# An antibody Fv against an ArpU family transcriptional regulator

The binder covers a mostly helical surface of an ArpU family phage packaging/lysis transcriptional regulator from Enterococcaceae, where aliphatic and aromatic side chains lie among polar and charged ones. All structures and outcomes here are computed, so every statement about binding is a prediction from a model rather than a measurement.

Target sequence: MKTKELLLEVDQIETKKKARLVLNQYRRWQRIAGRPAVDIKSPIITDMPKNDSVFNQVEKRVIERVNAEVERDKIIRALAALSLVNRQILYFTYCDIEKRSNLWIGNVIGFSDKNIEKLKSRALLEFAEAYQGGILVVLKK

Starting Fv: VH: QVQLVQSGAELKKPGASVKLSCKASGYDLIFYVISWVKQATGQGLEWIGEIFPYFGITYYNEKFKGRATLTADKSTSTAYMELRSLRSEDSAVYFCARWDLFFWEPIWGTGTTVTVSS VL: DIQMTQSPSSLSASVGDRVTITCKASDHIFNLLAWYQQKPGQAPRLLISGASRRATGVPSRFSGSGTGKDYTLTISSLQPEDFATYYCQQLEYPPYTFGGGTKVEIK

In silico complex, binder last:
Amino acid sequence: MKTKELLLEVDQIETKKKARLVLNQYRRWQRIAGRPAVDIKSPIITDMPKNDSVFNQVEKRVIERVNAEVERDKIIRALAALSLVNRQILYFTYCDIEKRSNLWIGNVIGFSDKNIEKLKSRALLEFAEAYQGGILVVLKK
Amino acid sequence: QVQLVQSGAELKKPGASVKLSCKASGYDLIFYVISWVKQATGQGLEWIGEIFPYFGITYYNEKFKGRATLTADKSTSTAYMELRSLRSEDSAVYFCARWDLFFWEPIWGTGTTVTVSS
Amino acid sequence: DIQMTQSPSSLSASVGDRVTITCKASDHIFNLLAWYQQKPGQAPRLLISGASRRATGVPSRFSGSGTGKDYTLTISSLQPEDFATYYCQQLEYPPYTFGGGTKVEIK
């Protein structure tokens, strides 16, 4: 056993866990970010006087959309740093409207479902390295 | 039979630079990856690099790093490759290919012939 | 870099022949391999992705197989439109290198 044992090693289990936690939020961020700021559904009109709480709720919704866009863009930016196949696998797993099975993903991109699981594991580690300068990478104690 | 539109043929002298364009239309810019490939006359294909235009992220084949620069203009949906300090061995057809960030089948460009001669 | 060694560099065949082209990667690429057809003056055309999945609109006479480092494109019954140059490309790790090509010629 050589110099590798003297260097800090990646805790792959914990690193992938953190990557999955971030990626599992993508669909939520996209739903919030996809709401247009000015496309408000027709409200039910009442005889109640308008007040500052209506303006505060509009402002809060705008802020929430901007924050969701920022968080979504952080995820997409990290995906863009991956190899093409690996970002496809993570997109179809975590980002597509429907959660796709490994079998489905394999059929679409031309790999067996067993190969997809291996590629997904590798992709999660790459994502963790690319996300926000590597903040998701966990080192062994 | 959709193809990306690439700029016209270029004739250059050694030591000059060339900037090639590739018009990529379609989906939201956040999902595009544009790759560049060289094919010298009668030769095989060589991957140069790729760009994610929305974020400006680039990745280069080390062979071309320092001489090739990939850029994009989001407002016109156009990707560019600049190759500096041209030599005769840079004479080739240069292809771009658009990969949707998440789809596997590329859409290829029409190719741009670059000729470098004294 | 992952080197892709493609063989043969050229071959002559007749319409109806079975044609086999191979690519060997210098490292494991886990089926992350594409096959392309290219005719003179044209861009490459994707035939096979993921080592074995035919792309949309590609005739069933084209098939891909292989695993690890060794991959094969097979044309089961060569047609007149199949005379072209064929390339493999590994997509495991950048630079995404191509094989040297195989020119398939009549007779």

Numbering is sequential along each chain rather than by an antibody convention. At the outset, heavy-chain CDR-H2 lies against target D73, I76, R77 and A80, CDR-H3 reaches target L79, L84, R87, Q88 and Y91, and the light chain meets target V85 and V108. Each variant is compared with the baseline, the best design up to that point.

1. Replacing N with D at light-chain position 31, in CDR-L1, is predicted to be damaging. The asparagine has no persistent target contact, yet with aspartate the complex cannot be modelled confidently. The contacts offer no explanation, and N31 stays.

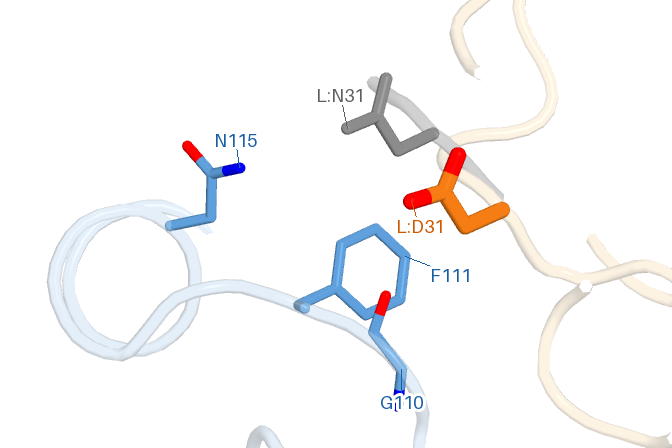
Light-chain N to D at position 31 near target G110, F111 and N115, with the old side chain gray, the new one orange and target residues blue. These views use one predicted model apiece and draw its polar contacts as dashes; the discussion ignores those that don't recur across predictions.

2. F to L at light-chain position 30, in CDR-L1, is predicted to be advantageous. The phenylalanine only grazes target F111, whereas leucine lightly meets both V85 and F111, and heavy-chain L101 gains contact with target A80. A smaller nonpolar group may let the Fv settle more closely. This variant becomes the baseline.

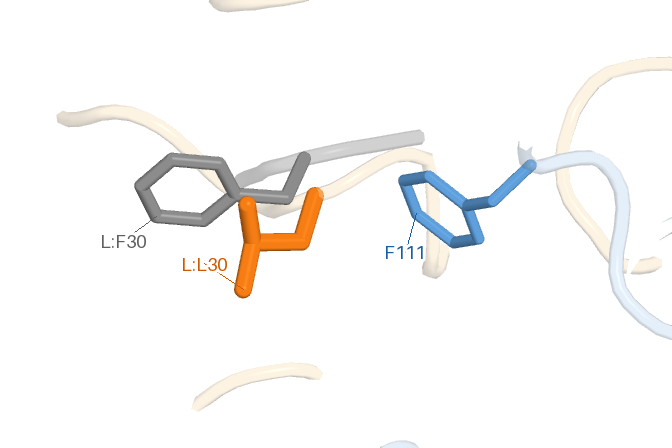
Light-chain F to L at position 30 beside target F111, with the old binder superposed on the new pose.

3. In CDR-H1, F to W at heavy-chain position 31 is predicted to be damaging. The phenylalanine rests against target I76, while the tryptophan variant yields no reliable binding geometry. The indole may be too bulky for the space, and F31 is retained.

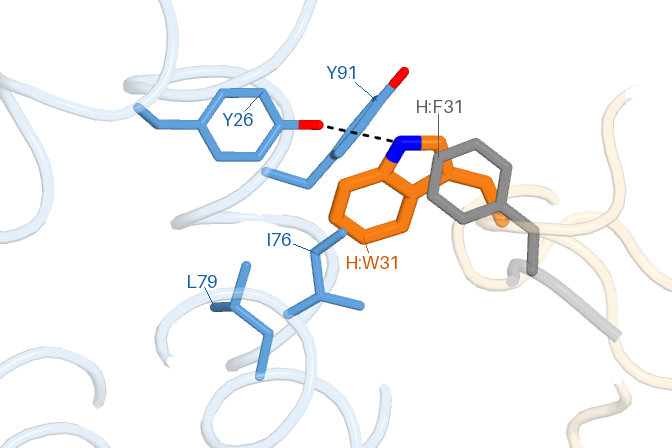
Heavy-chain F to W at position 31 with target Y26, I76, L79 and Y91.

4. The replacement of L by Q at light-chain position 32, in CDR-L1, is predicted to be strongly advantageous. Glutamine preserves the leucine's contacts with target L84 and V85 and adds a hydrogen bond to Q88. Light-chain N31 now bonds to the backbone of target G110, and light-chain E92 to target S83. Glutamine probably suits this mixed patch because its methylenes cover nonpolar surface while its amide finds a polar partner. The variant is the new baseline.

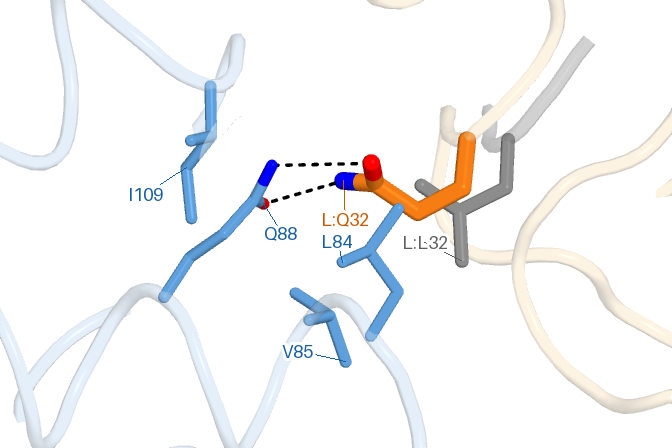
Light-chain L to Q at position 32 with target L84, V85, Q88 and I109.

5. D to T at heavy-chain position 28, in CDR-H1, is predicted to be tolerated. Neither residue engages the target steadily, which may explain the indifference. Heavy-chain F31 gains contact with target R72, and light-chain E92 loses its packing against target S83. The baseline is unchanged.

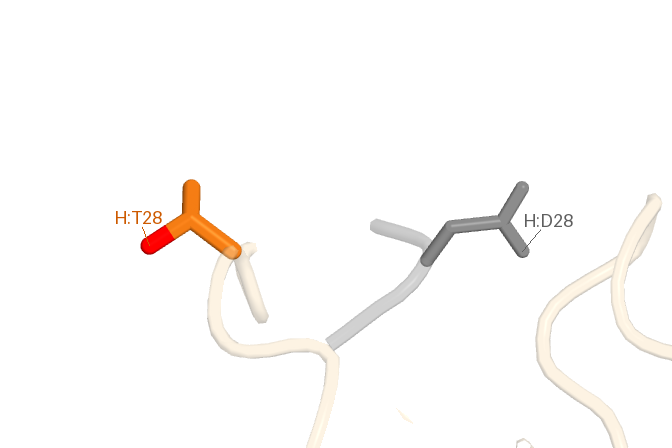
Heavy-chain D to T at position 28, with the old binder superposed on the new pose and no target residue near enough to draw.

6. At light-chain position 92, in CDR-L3, E to N is predicted to be damaging. The glutamate side chain hydrogen-bonds to target S83 and to the backbone of L84 and V85, and lies against S83 and V85. Asparagine keeps only the backbone-to-backbone bond with L84. A carboxylate is well suited to the exposed backbone NH groups at the start of a helix, and the shorter, neutral amide probably cannot fill that role. E92 stays.

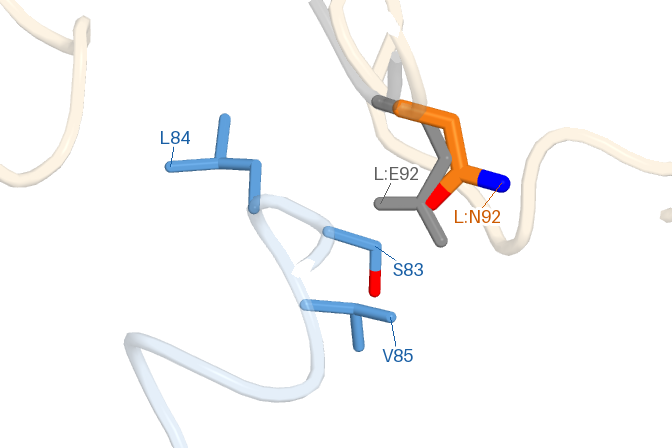
Light-chain E to N at position 92 with target S83, L84 and V85.

7. Exchanging F for V at heavy-chain position 103, in CDR-H3, is predicted to be damaging. The ring lies against target Y91 and F92, whereas valine merely brushes Q88. Light-chain Q32 and E92 also lose their hydrogen bonds to target Q88 and S83, respectively. Valine appears too short to brace this part of the interface, and F103 is kept.

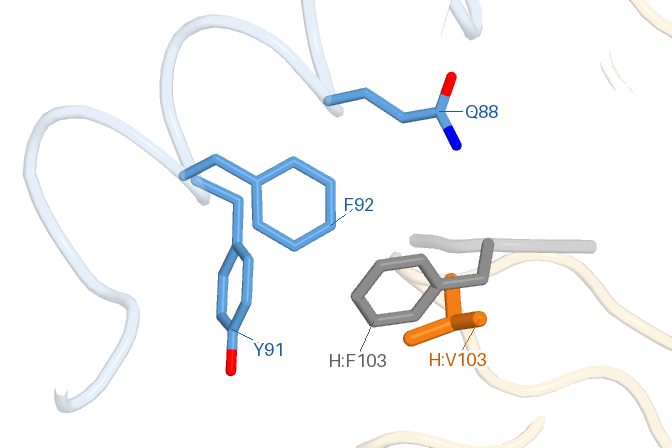
Heavy-chain F to V at position 103 with target Q88, Y91 and F92.

8. F to W at heavy-chain position 102, also in CDR-H3, is predicted to be tolerated. Tryptophan retains contact with target L79, R87 and Y91 and extends to I76, but the backbone hydrogen bond to Q88 disappears. Heavy-chain L101 also loses its packing against target A80 and R87. Gains and losses seem to cancel, and the baseline keeps F102.

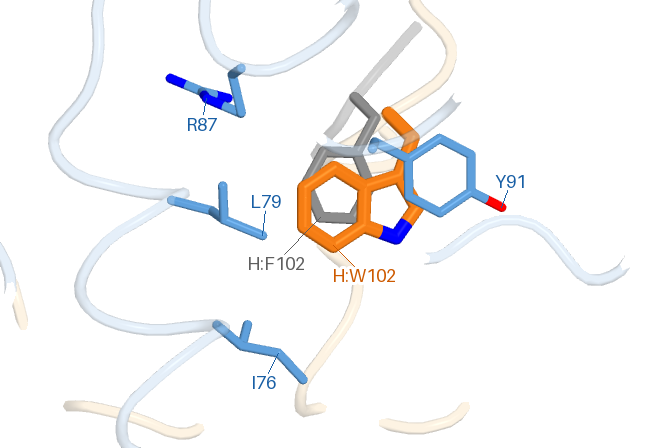
Heavy-chain F to W at position 102 with target I76, L79, R87 and Y91.

9. The CDR-H3 replacement of L by E at heavy-chain position 101 is predicted to be severely damaging. Leucine sits against target A80 and R87, and its backbone hydrogen-bonds to R87. With glutamate, no dependable model of the complex emerges. Although an arginine is close, the cost of burying a carboxylate plausibly outweighs any attraction. L101 remains.

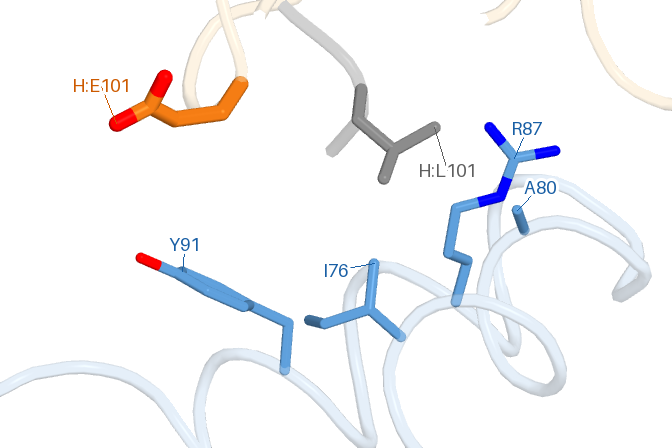
Heavy-chain L to E at position 101 with target I76, A80, R87 and Y91, the variant superposed on the earlier design's pose.

10. L to R at light-chain position 30 is predicted to be damaging. Arginine, like leucine, contacts target V85 and F111, and it adds hydrogen bonds to S83 and N86. However, light-chain E92 loses both its bond to target S83 and its packing there. The new bonds may simply displace an existing one while adding a desolvation cost. Leucine is retained.

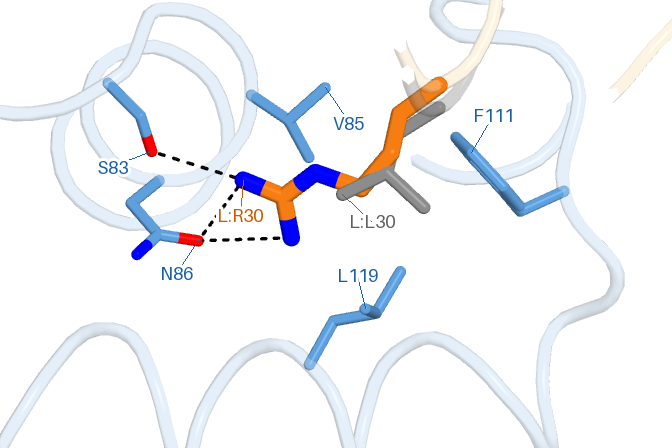
Light-chain L to R at position 30 with target S83, V85, N86, F111 and L119.

11. Changing N to Y at light-chain position 31 is predicted to be severely damaging. In the current baseline, asparagine hydrogen-bonds to the backbone of target I109 and G110 and rests against F111. Tyrosine keeps only the F111 contact, and the CDR-H3 contacts rearrange. Taken with the aspartate variant, this suggests a need for a small amide that can donate hydrogen bonds to backbone carbonyls. N31 stays.

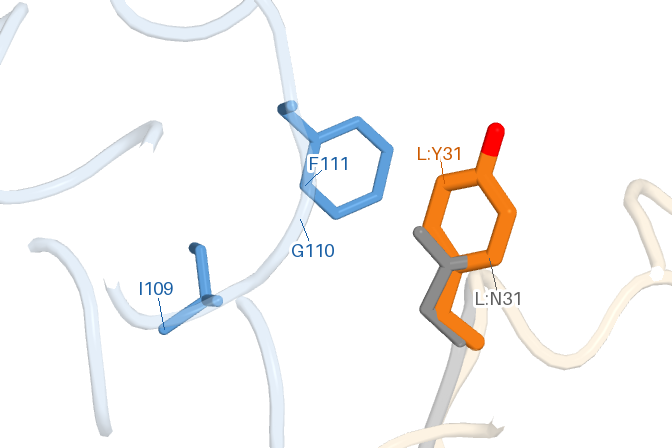
Light-chain N to Y at position 31 with target I109, G110 and F111.

12. At heavy-chain position 31, F to I is predicted to be tolerated. In this baseline the ring only skims target Y26, I76 and Y91, and isoleucine makes no lasting contact. Heavy-chain I30 gains contact with target D73, while CDR-H3 trades some contacts for others. The position apparently accepts a smaller side chain more readily than the bulk of tryptophan. The baseline stands.

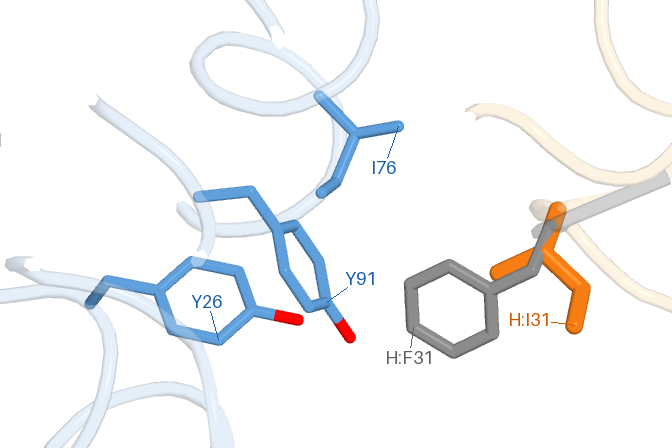
Heavy-chain F to I at position 31 with target Y26, I76 and Y91.

13. Y to R at light-chain position 96, in CDR-L3, is predicted to be advantageous. The tyrosine has only marginal contact with target R87, and arginine places a like charge near it, so the local contacts do not explain the gain. Meanwhile, heavy-chain F102 and W104 gain target F92, and heavy-chain F103 gains target L84. Packing is lost between heavy-chain L101 and target A80 and R87, and between heavy-chain F102 and target L79. The benefit may come indirectly from this reseating of CDR-H3. The variant becomes the baseline.

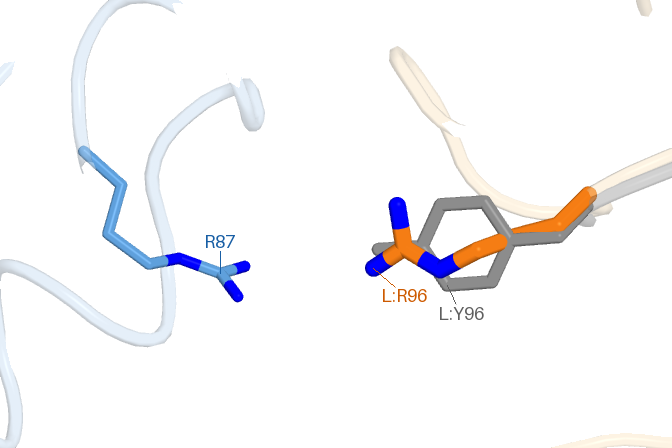
Light-chain Y to R at position 96 near target R87.

14. Replacing F with Y at heavy-chain position 31 is predicted to be tolerated. Phenylalanine now lies against target I76 and Y91. Tyrosine keeps I76 and exchanges the Y91 contact for a hydrogen bond to Y26, apparently an even trade. F31 remains.

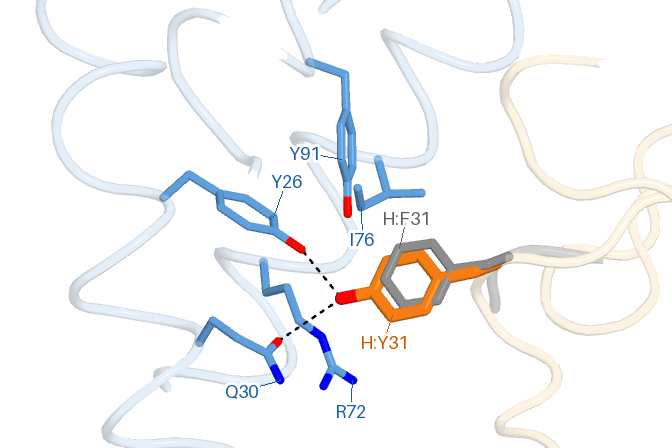
Heavy-chain F to Y at position 31 with target Y26, Q30, R72, I76 and Y91.

15. In CDR-L3, Y to W at light-chain position 93 is predicted to be tolerated. Both rings rest against target S83, and the larger one finds no further partner. The baseline keeps tyrosine.

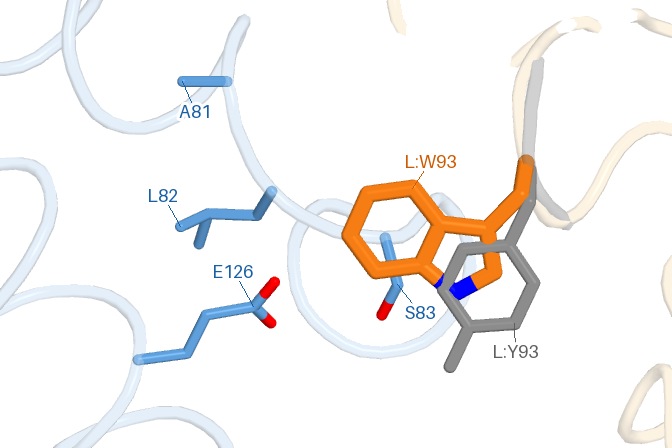
Light-chain Y to W at position 93 with target A81, L82, S83 and E126.

16. The replacement of Y by F at light-chain position 93 is predicted to be tolerated. The contact with target S83 persists, suggesting that the ring supplies it and the hydroxyl is dispensable. The baseline is unchanged.

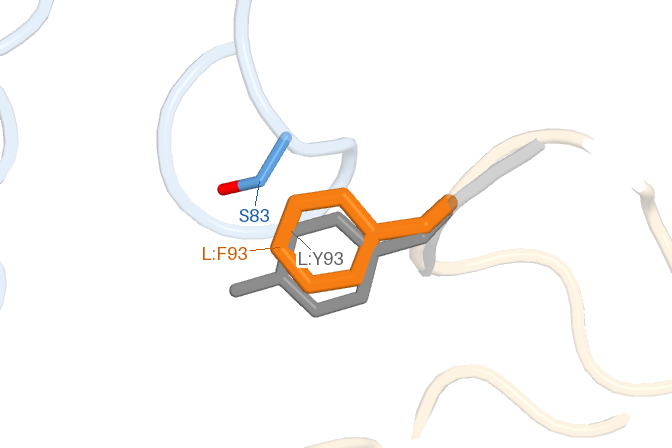
Light-chain Y to F at position 93 beside target S83.

17. E to T at light-chain position 92 is predicted to be damaging. Glutamate bonds to the backbone of target L84 and V85 and lies against V85, while threonine only grazes L84. Light-chain N31 also loses its bond to target I109 and its contact with F111, and light-chain Y93 leaves target S83. Like asparagine, threonine probably lacks the reach and charge to anchor the start of the helix. E92 is kept.

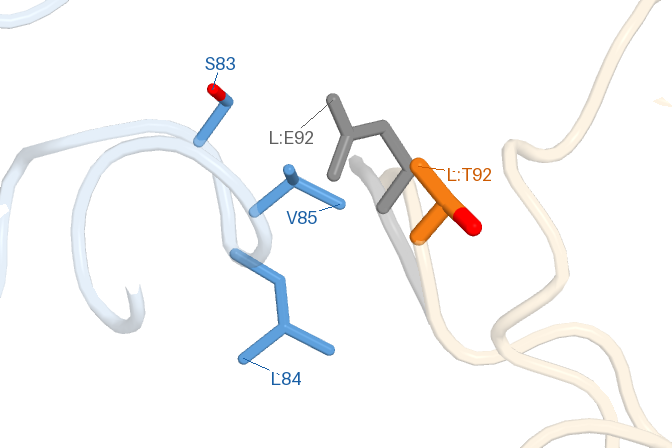
Light-chain E to T at position 92 with target S83, L84 and V85.

The best design overall is variant 13, which carries three light-chain replacements: F to L at position 30, L to Q at position 32 and Y to R at position 96. It is predicted to bind far better than the starting Fv, and its interface is modelled with confidence.

Final Fv: VH: QVQLVQSGAELKKPGASVKLSCKASGYDLIFYVISWVKQATGQGLEWIGEIFPYFGITYYNEKFKGRATLTADKSTSTAYMELRSLRSEDSAVYFCARWDLFFWEPIWGTGTTVTVSS VL: DIQMTQSPSSLSASVGDRVTITCKASDHILNQLAWYQQKPGQAPRLLISGASRRATGVPSRFSGSGTGKDYTLTISSLQPEDFATYYCQQLEYPPRTFGGGTKVEIK

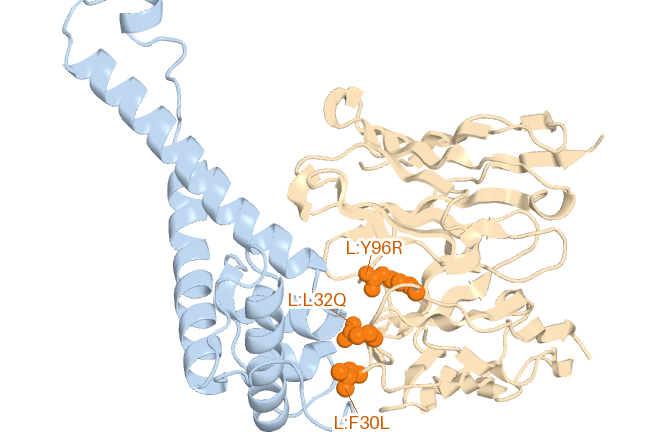
The whole final complex, with the target pale blue, the binder pale orange and the side chains that differ from the start as orange spheres.

The predictions favor a binder that combines nonpolar coverage with precisely placed polar groups. In the light chain, this means leucine at position 30 against target V85 and F111, asparagine at 31 for the backbone of target I109 and G110, glutamine at 32 for target Q88, and glutamate at 92 for the backbone of target L84 and V85. Arginine is favored at light-chain 96, for uncertain reasons. In the heavy chain, the models favor leucine at 101 and aromatic rings at 102 and 103, which with W104 cover target L84, Y91, F92 and V108. Heavy-chain F52, Y54 and F55 cover the helix from target D73 to A80, though no variant tests them.

Heavy-chain 28 and light-chain 93 tolerate the replacements tried, as does heavy-chain 31 except for tryptophan. The predictions argue against a carboxylate at heavy-chain 101, a small side chain at heavy-chain 103, arginine at light-chain 30, an acidic or bulky residue at light-chain 31, and a short neutral one at light-chain 92.